Q: How can a binder grip a largely helical surface where acidic and polar side chains lie among small residues and a few greasy ones? The target is an ABM domain-containing protein.

Target sequence: MTKTLYAEFTVKPGSEARVAEMMRELTEQVRREPGNQLFLPYTRESNPREYFVFEVYRDEAAFQEHITADYGARFNGELADHIEEDGSVLTWLQPVH

Starting 83-residue minibinder: SSEEVRKIAKKIYEEAIEKNNKKSLFIAINGLVKLSRKSNKEEKKIVKEFFEELIKRFEEKFDLKKLPYLNLLIEELTKILSQ

Predicted starting complex, target first:
């Protein structure tokens, strides 16, 4: 069964350019994962510091490969210093029918 | 071997303690997950020792339950180490 989620976080003032760079690099690497089906980062038009990242992985094993990737650990570890939250906020989704 | 696993786990632990920040904790937990996936049952006991000590040290500094992505890594590590 696919693993579908979105991640949300709010970038601190002054960190916009750094997080955008981090996200671009992460996106390139995540999209190369054999088990990643979608990785779509967005910011809200009303506030470009508010991120929403939509993600789909083939199955639980694919998601586990994603979360244990070295680049992911570096990203999430650094991200914690650039956002208002303690870490990215994850919401799990299921298909409607 | 158990000796090799102990050396790797110790290095992971020591680097995390030296840096003593959220990034180093993420890197360390991720490293222990990868090490535990390659470890047999005896070696996993060694990884568990370092995992428990790492958590003990960092719980004093951070509320680990408020780090959702880190919690996913910790849950996976706990699952592997219980096998």
């Amino acid at each position: 069964m696919t693993k579908t989620l979105y991640a949300e976080f709010t970038v601190k003032p002054g960190s916009e350019a750094r997080v955008a760079e981090m996200m671009r690099e992460l996106t390139e690497q995540v999209r190369r994962e054999p088990g990643n089906q979608l990785f779509l980062p967005y910011t809200r038009e009303s506030n470009p510091r508010e991120y929403f990242v939509f993600e789909v992985y083939r199955d639980e094993a694919a998601f586990q490969e994603h979360i244990t990737a070295d680049y992911g650990a570096r990203f999430n570890g650094e991200l914690a210093d650039h956002i208002e939250e303690d870490g990215s906020v994850l919401t799990w989704l299921q298909p409607v029918h | 071997s158990s000796e090799e696993v102990r050396k790797i786990a110790k290095k992971i632990y020591e680097e995390a303690i030296e840096k003593n920040n959220k990034k180093s904790l993420f890197i360390a937990i991720n490293g222990l997950v990868k090490l535990s996936r390659k470890s047999n049952k005896e070696e996993k006991k060694i990884v568990k020792e370092f995992f428990e000590e790492l958590i003990k040290r960092f719980e004093e500094k951070f509320d680990l339950k408020k780090l959702p992505y880190l919690n996913l890594l910790i849950e996976e590590l706990t699952k592997i180490l219980s096998q």

A: The binder approaches mainly with helices 2 and 4. All structures and outcomes here come from computation, not experiment. Mutations are always in the binder, and each design is compared with the parent sequence, the best so far.

Q: Should I prioritize p.Lys66Arg with p.Tyr69Ser?

A: No particular reason; predicted binding is about unchanged, so the parent sequence stays. Loop residue Arg66 adds a salt bridge to target Asp86, while Ser69 in helix 4 loses tyrosine's contacts with target His66 and Ile67. The effects may cancel.

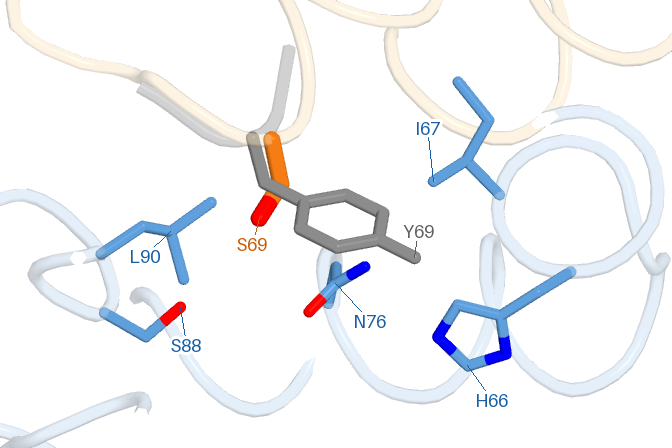
The p.Tyr69Ser site near target His66, Ile67 and Asn76, with the old side chain gray, the new orange and target residues blue. Only one of the repeated predictions is pictured each time, with dashes for its possible hydrogen bonds; the text follows the consensus of the predictions, so the two can differ.

Q: How would you rate p.Pro68Thr with p.Glu76Leu for affinity?

A: Positive, by prediction, and both are kept. In helix 4, position 68 still only grazes target Ser88. Glu76 rested against target Gln64; leucine lightly reaches target Gln64, Ile67 and Thr68, an uncharged patch that may suit it better.

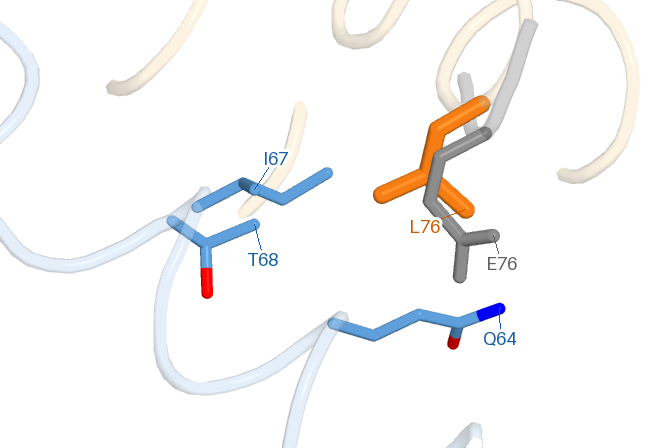
The p.Glu76Leu site beside target Gln64, Ile67 and Thr68.

Q: True or false: p.Ala28Gly with p.Leu73Arg costs some binding.

A: False; predicted binding improves, and both carry forward. Position 28 makes no lasting target contact. In helix 4, Arg73 replaces leucine's packing against target Ile67 with a hydrogen bond to its backbone and lies against target Ala73. A long hydrogen-bond donor plausibly fits here.

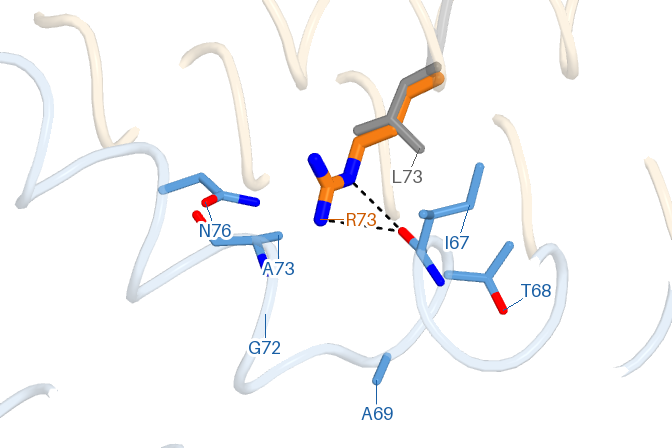
The p.Leu73Arg site beside target Ile67 and Ala73.

Q: Is a design with p.Thr68Pro, p.Tyr69Gln, p.Leu72Phe and p.Leu76Glu tighter or looser?

A: Far looser, by prediction, with no reliable bound structure. These helix 4 positions had touched target residues including Phe63, Ile67 and Leu90, and proline cannot donate threonine's hydrogen bond to the target Ser88 backbone. No single mutation can be blamed.

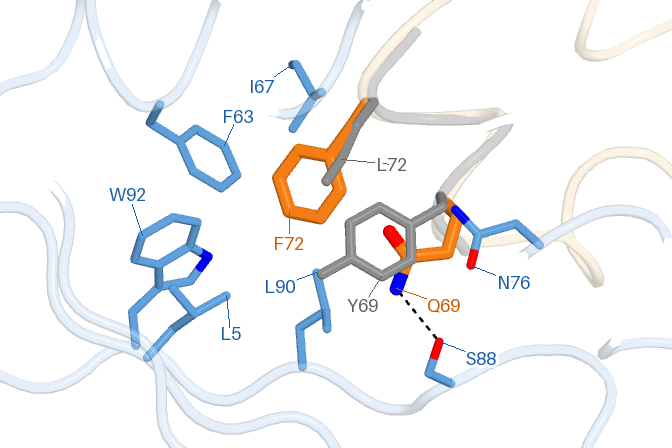
The p.Tyr69Gln and p.Leu72Phe sites near target Phe63, Ile67 and Leu90.

Q: Should I prioritize p.Phe26Gln with p.Lys66Arg?

A: No; predicted binding falls sharply, and the binder's placement becomes uncertain. Phe26 in helix 2 had covered target Asn76 and Gly77, where glycine leaves room for a flat ring. Losing that ring is the likelier cause, since Arg66 appeared earlier in a neutral pair.

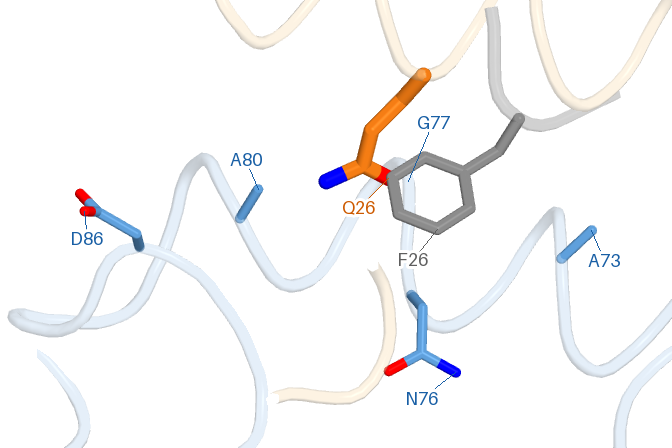
The p.Phe26Gln site near target Asn76 and Gly77.

Q: Rate p.Phe26Asn, p.Arg37Lys, p.Phe50Tyr and p.Arg73Leu together.

A: Strongly negative for predicted affinity, with no dependable complex. The binder gives up its Phe26 ring, Arg73's backbone bond and the Arg37 that engaged target Glu65 and Thr68. Any could matter; position 50 had no stable target contact.

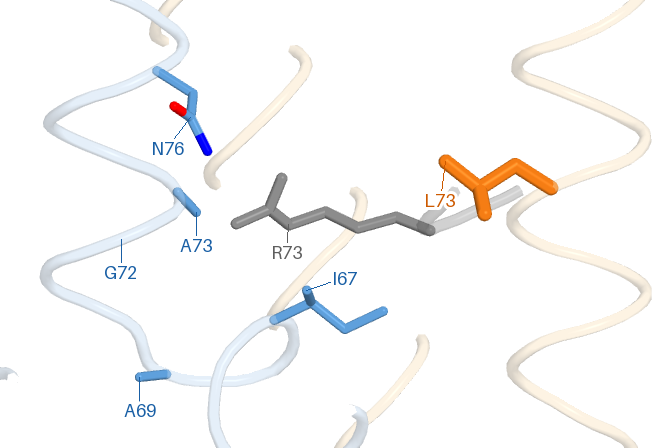
The p.Arg73Leu site, overlaid on the parent's pose, near target Ile67 and Ala73.

Q: True or false: p.Asn30Ser with p.Arg73Met costs binding.

A: True; the predicted loss is large, and no clear pose emerges. Asn30 in helix 2 had hydrogen-bonded to target Asp70 and the target Thr68 backbone. Serine may be too short for that, and methionine cannot donate arginine's hydrogen bond.

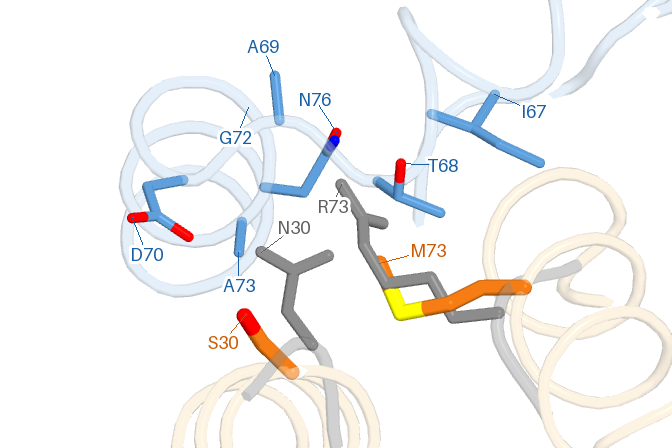
The p.Asn30Ser and p.Arg73Met sites near target Ile67, Thr68 and Asp70.

Q: Tighter or looser with p.Lys23Val and p.Thr78Leu?

A: Tighter, as modelled, and both join the parent sequence. Val23 in helix 2 gives up a salt bridge to target Glu78 but packs against target Arg74, Gly77 and Glu78. Compact packing may serve better than charge, though binder Leu78, off the interface, could contribute indirectly.

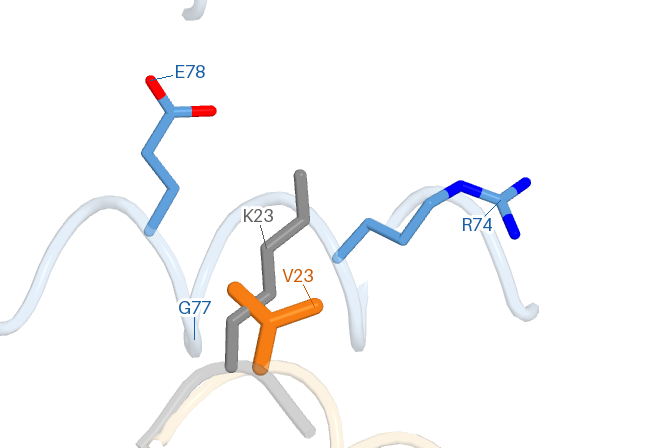
The p.Lys23Val site beside target Arg74, Gly77 and Glu78.

Q: Does p.Lys7Glu with p.Tyr69Phe deserve priority?

A: No; expected binding drops steeply, leaving no trustworthy pose. Phenylalanine lacks the hydroxyl of Tyr69, which in this parent hydrogen-bonds to target Ser88. That may matter, but so may the charge reversal in helix 1, away from the interface.

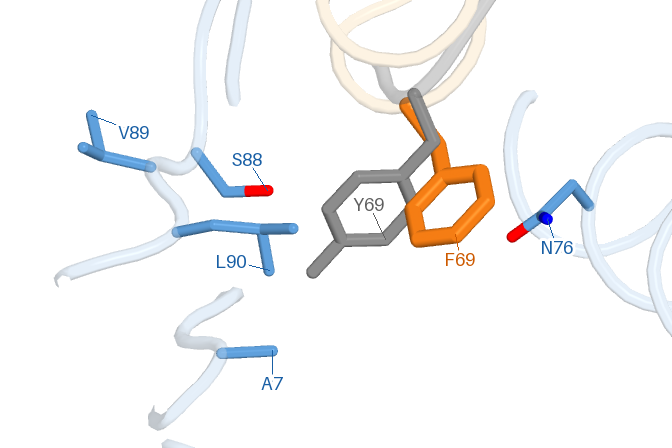
The p.Tyr69Phe site near target Asn76, Ser88 and Leu90.

Q: How do p.Lys34Gln and p.Leu72Phe rate?

A: Strongly negative in the prediction, with the complex unresolved. Glutamine removes the charge behind a helix 2 salt bridge to target Asp70, and phenylalanine may be too bulky where Leu72 met target Leu90.

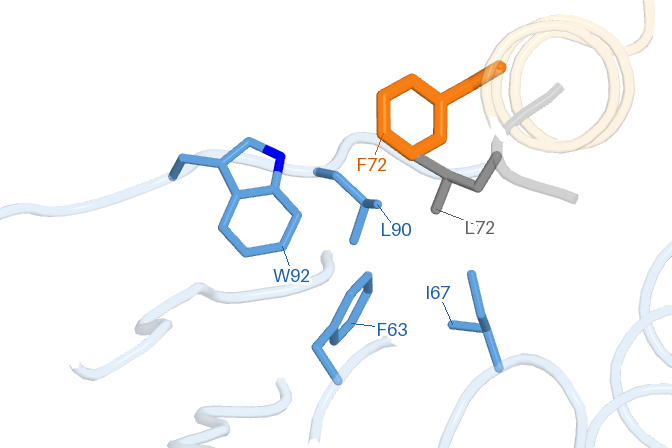
The p.Leu72Phe site, overlaid on the parent's pose, near target Phe63 and Leu90.

Q: True or false: p.Arg73Phe with p.Leu76Asn weakens binding.

A: True, and greatly, by prediction; the binder finds no convincing position. Phenylalanine cannot hydrogen-bond to the target Ile67 backbone as arginine did, and polar asparagine probably replaces leucine poorly against target Gln64 and Ile67.

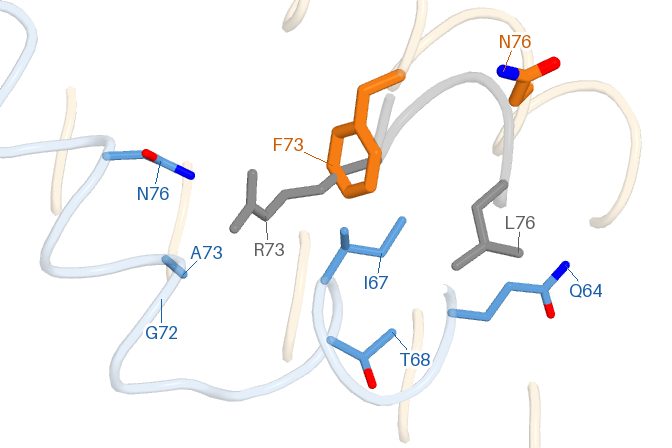
The p.Arg73Phe and p.Leu76Asn sites, overlaid on the parent's pose, near target Gln64 and Ile67.

Q: Is the p.Lys22Tyr and p.Leu72Ile design tighter or looser?

A: Much looser, as computed. Tyr22 in helix 2 lies against target Gly77, Ala80 and Asp81 but forfeits the salt bridge to that aspartate. Ile72 only brushes target Ile67 and Leu90, and binder Asn30 loses its bond to target Asp70. The new packing apparently cannot compensate.

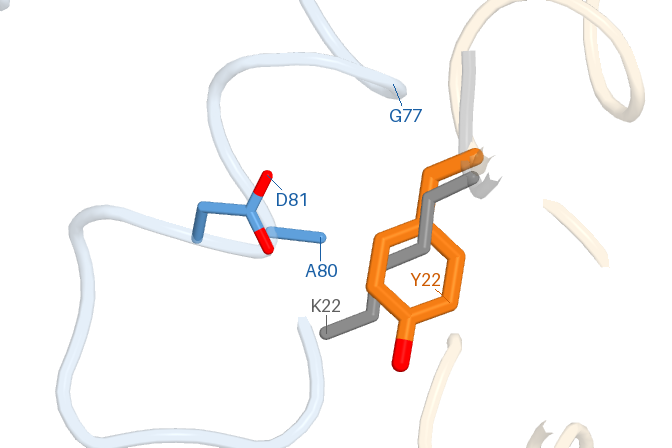
The p.Lys22Tyr site beside target Gly77, Ala80 and Asp81.

Q: Should I prioritize p.Ser1Gly, p.Glu3Lys, p.Ile27Val and p.Arg37Met?

A: Yes; predicted binding rises greatly, and all four are kept. In helix 2, Met37 trades a salt bridge with target Glu65 for packing on target Thr68, perhaps favoring its methyl group. Val27 eases away from target Ala73 and Arg74, and positions 1 and 3 make no lasting contact. These contacts do not fully explain the gain.

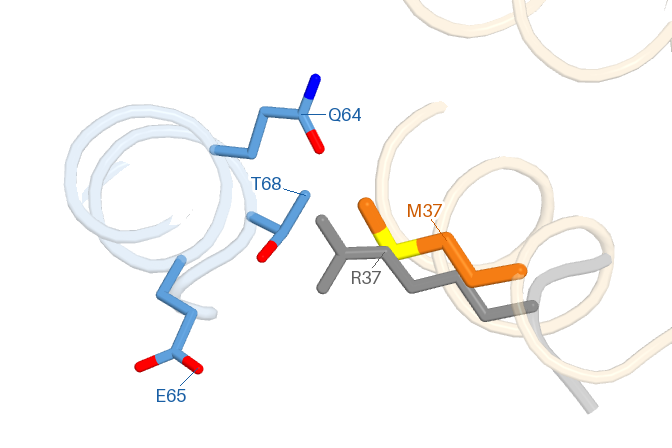
The p.Arg37Met site near target Glu65 and Thr68.

Q: Rate p.Val23Lys with p.Thr68Pro.

A: Strongly negative for modelled affinity. Lys23 regains its salt bridge to target Glu78 and Pro68 meets target Leu90, but binder Lys22 loses its bridge to target Asp81, and binder Phe26 and Lys34 lose some packing. These reversions may unsettle neighboring contacts.

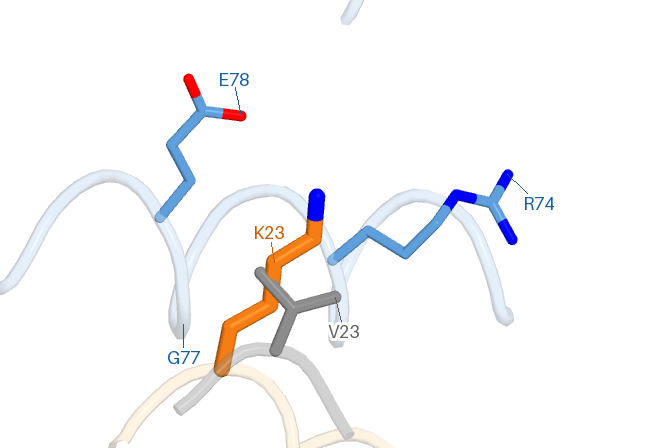
The p.Val23Lys site beside target Arg74 and Glu78.

Q: True or false: combining p.Asn20Gly, p.Phe26Tyr, p.Tyr69Phe and p.Leu76Lys costs binding.

A: True; much predicted binding is lost, with no credible pose. A hydroxyl at position 26 may crowd target Ala73, Asn76 and Gly77, while Lys76 puts charge where leucine met target Ile67. Their effects cannot be separated from those at position 69 or the noncontacting loop position 20.

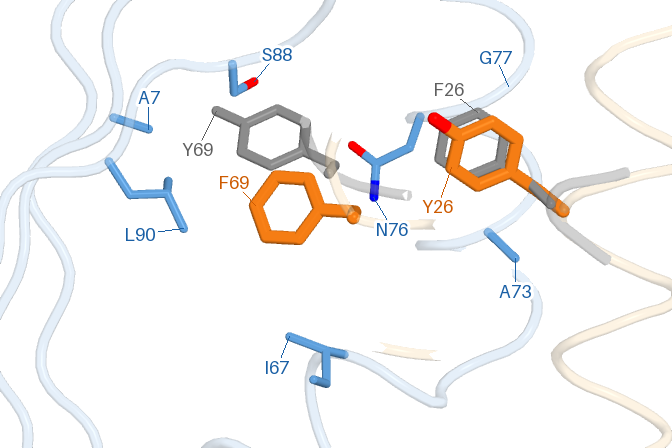
The p.Phe26Tyr and p.Tyr69Phe sites near target Asn76, Gly77 and Leu90.

Q: Tighter or looser with p.Met37Lys and p.Tyr69Gln?

A: Far looser, by prediction. Lys37 forms a salt bridge with target Glu65 and Gln69 hydrogen-bonds to target Ser88, but their packing on target Thr68 and Leu90 disappears. Polar contacts compete with water and may not repay that loss.

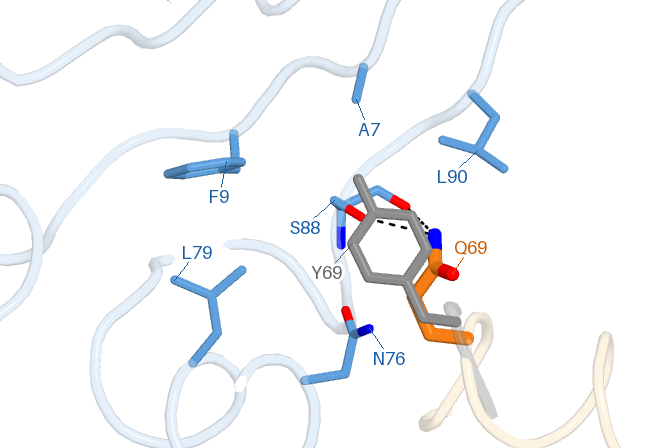
The p.Tyr69Gln site near target Asn76, Ser88 and Leu90.

Q: Is p.Lys22Arg with p.Asn30Ser worth prioritizing?

A: No; computed binding falls a long way. Arg22 preserves the bridge to target Asp81, whereas Ser30 loses the hydrogen bonds to target Thr68 and Asp70, making serine the likelier cause.

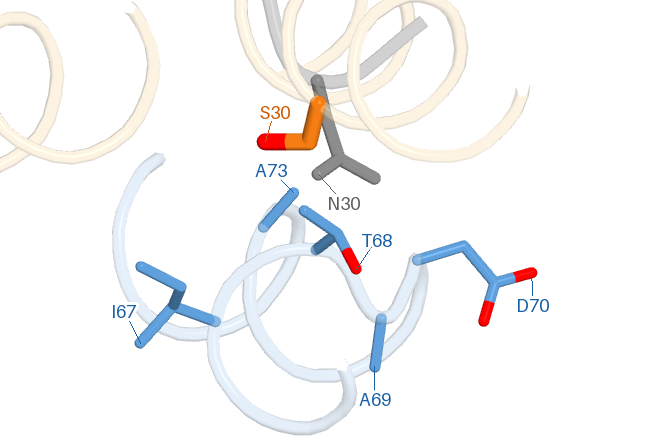
The p.Asn30Ser site near target Thr68, Asp70 and Ala73.

Q: How would you rate p.Val33Ala with p.Leu72Val?

A: Negative for predicted affinity, so neither is kept. Ala33 in helix 2 still skims target Thr68, and Val72 still meets target Leu90. The cost may be indirect: binder Tyr69 shifts, binder Arg73 loses its backbone bond, and binder Lys66 loses its bridge to target Glu85.

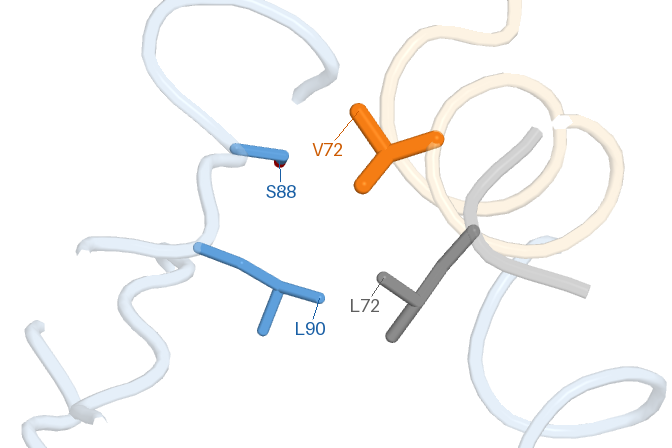
The p.Leu72Val site near target Ser88 and Leu90, with the parent overlaid on the new pose.

Q: Which design comes out best?

A: The one combining p.Ser1Gly, p.Glu3Lys, p.Lys23Val, p.Ile27Val, p.Ala28Gly, p.Arg37Met, p.Pro68Thr, p.Leu73Arg, p.Glu76Leu and p.Thr78Leu. It is predicted to bind far better than the start, with a confidently modelled interface.

Final sequence: GSKEVRKIAKKIYEEAIEKNNKVSLFVGINGLVKLSMKSNKEEKKIVKEFFEELIKRFEEKFDLKKLTYLNLRIELLLKILSQ

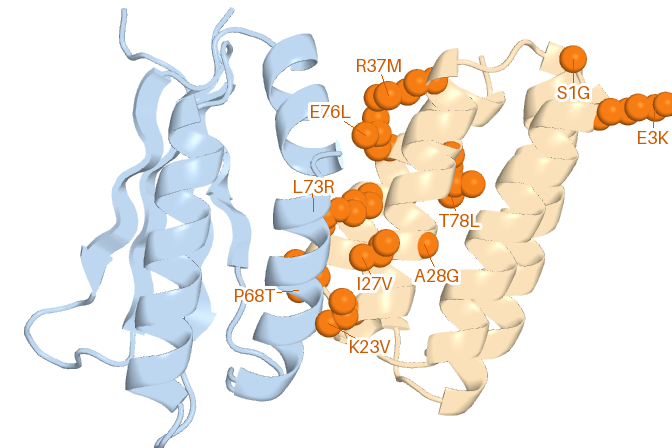
The final complex, with the target pale blue, the binder pale orange and side chains that differ from the start as orange spheres.

Q: What does this target want from a binder?

A: The predictions favor nonpolar packing around a few well-placed polar contacts, though no mutation is assessed alone. On binder helix 2, that means Phe26 over target Ala73, Asn76 and Gly77, Asn30 bonding to target Thr68 and Asp70, and nonpolar Val23 and Met37. Binder lysines 22, 34 and 66 pair with target Asp81, Asp70 and Glu85, respectively.

On binder helix 4, they favor Arg73 reaching the target Ile67 backbone, Leu76 against target Gln64 and Ile67, and Tyr69 and Leu72 on target Leu90, although Ser69 is tolerated in one early pair.

They disfavor designs that replace Phe26, shorten Asn30, reshape Leu72 or remove Arg73's hydrogen-bond donor, and those that give up packing at binder positions 23 or 37 for another salt bridge.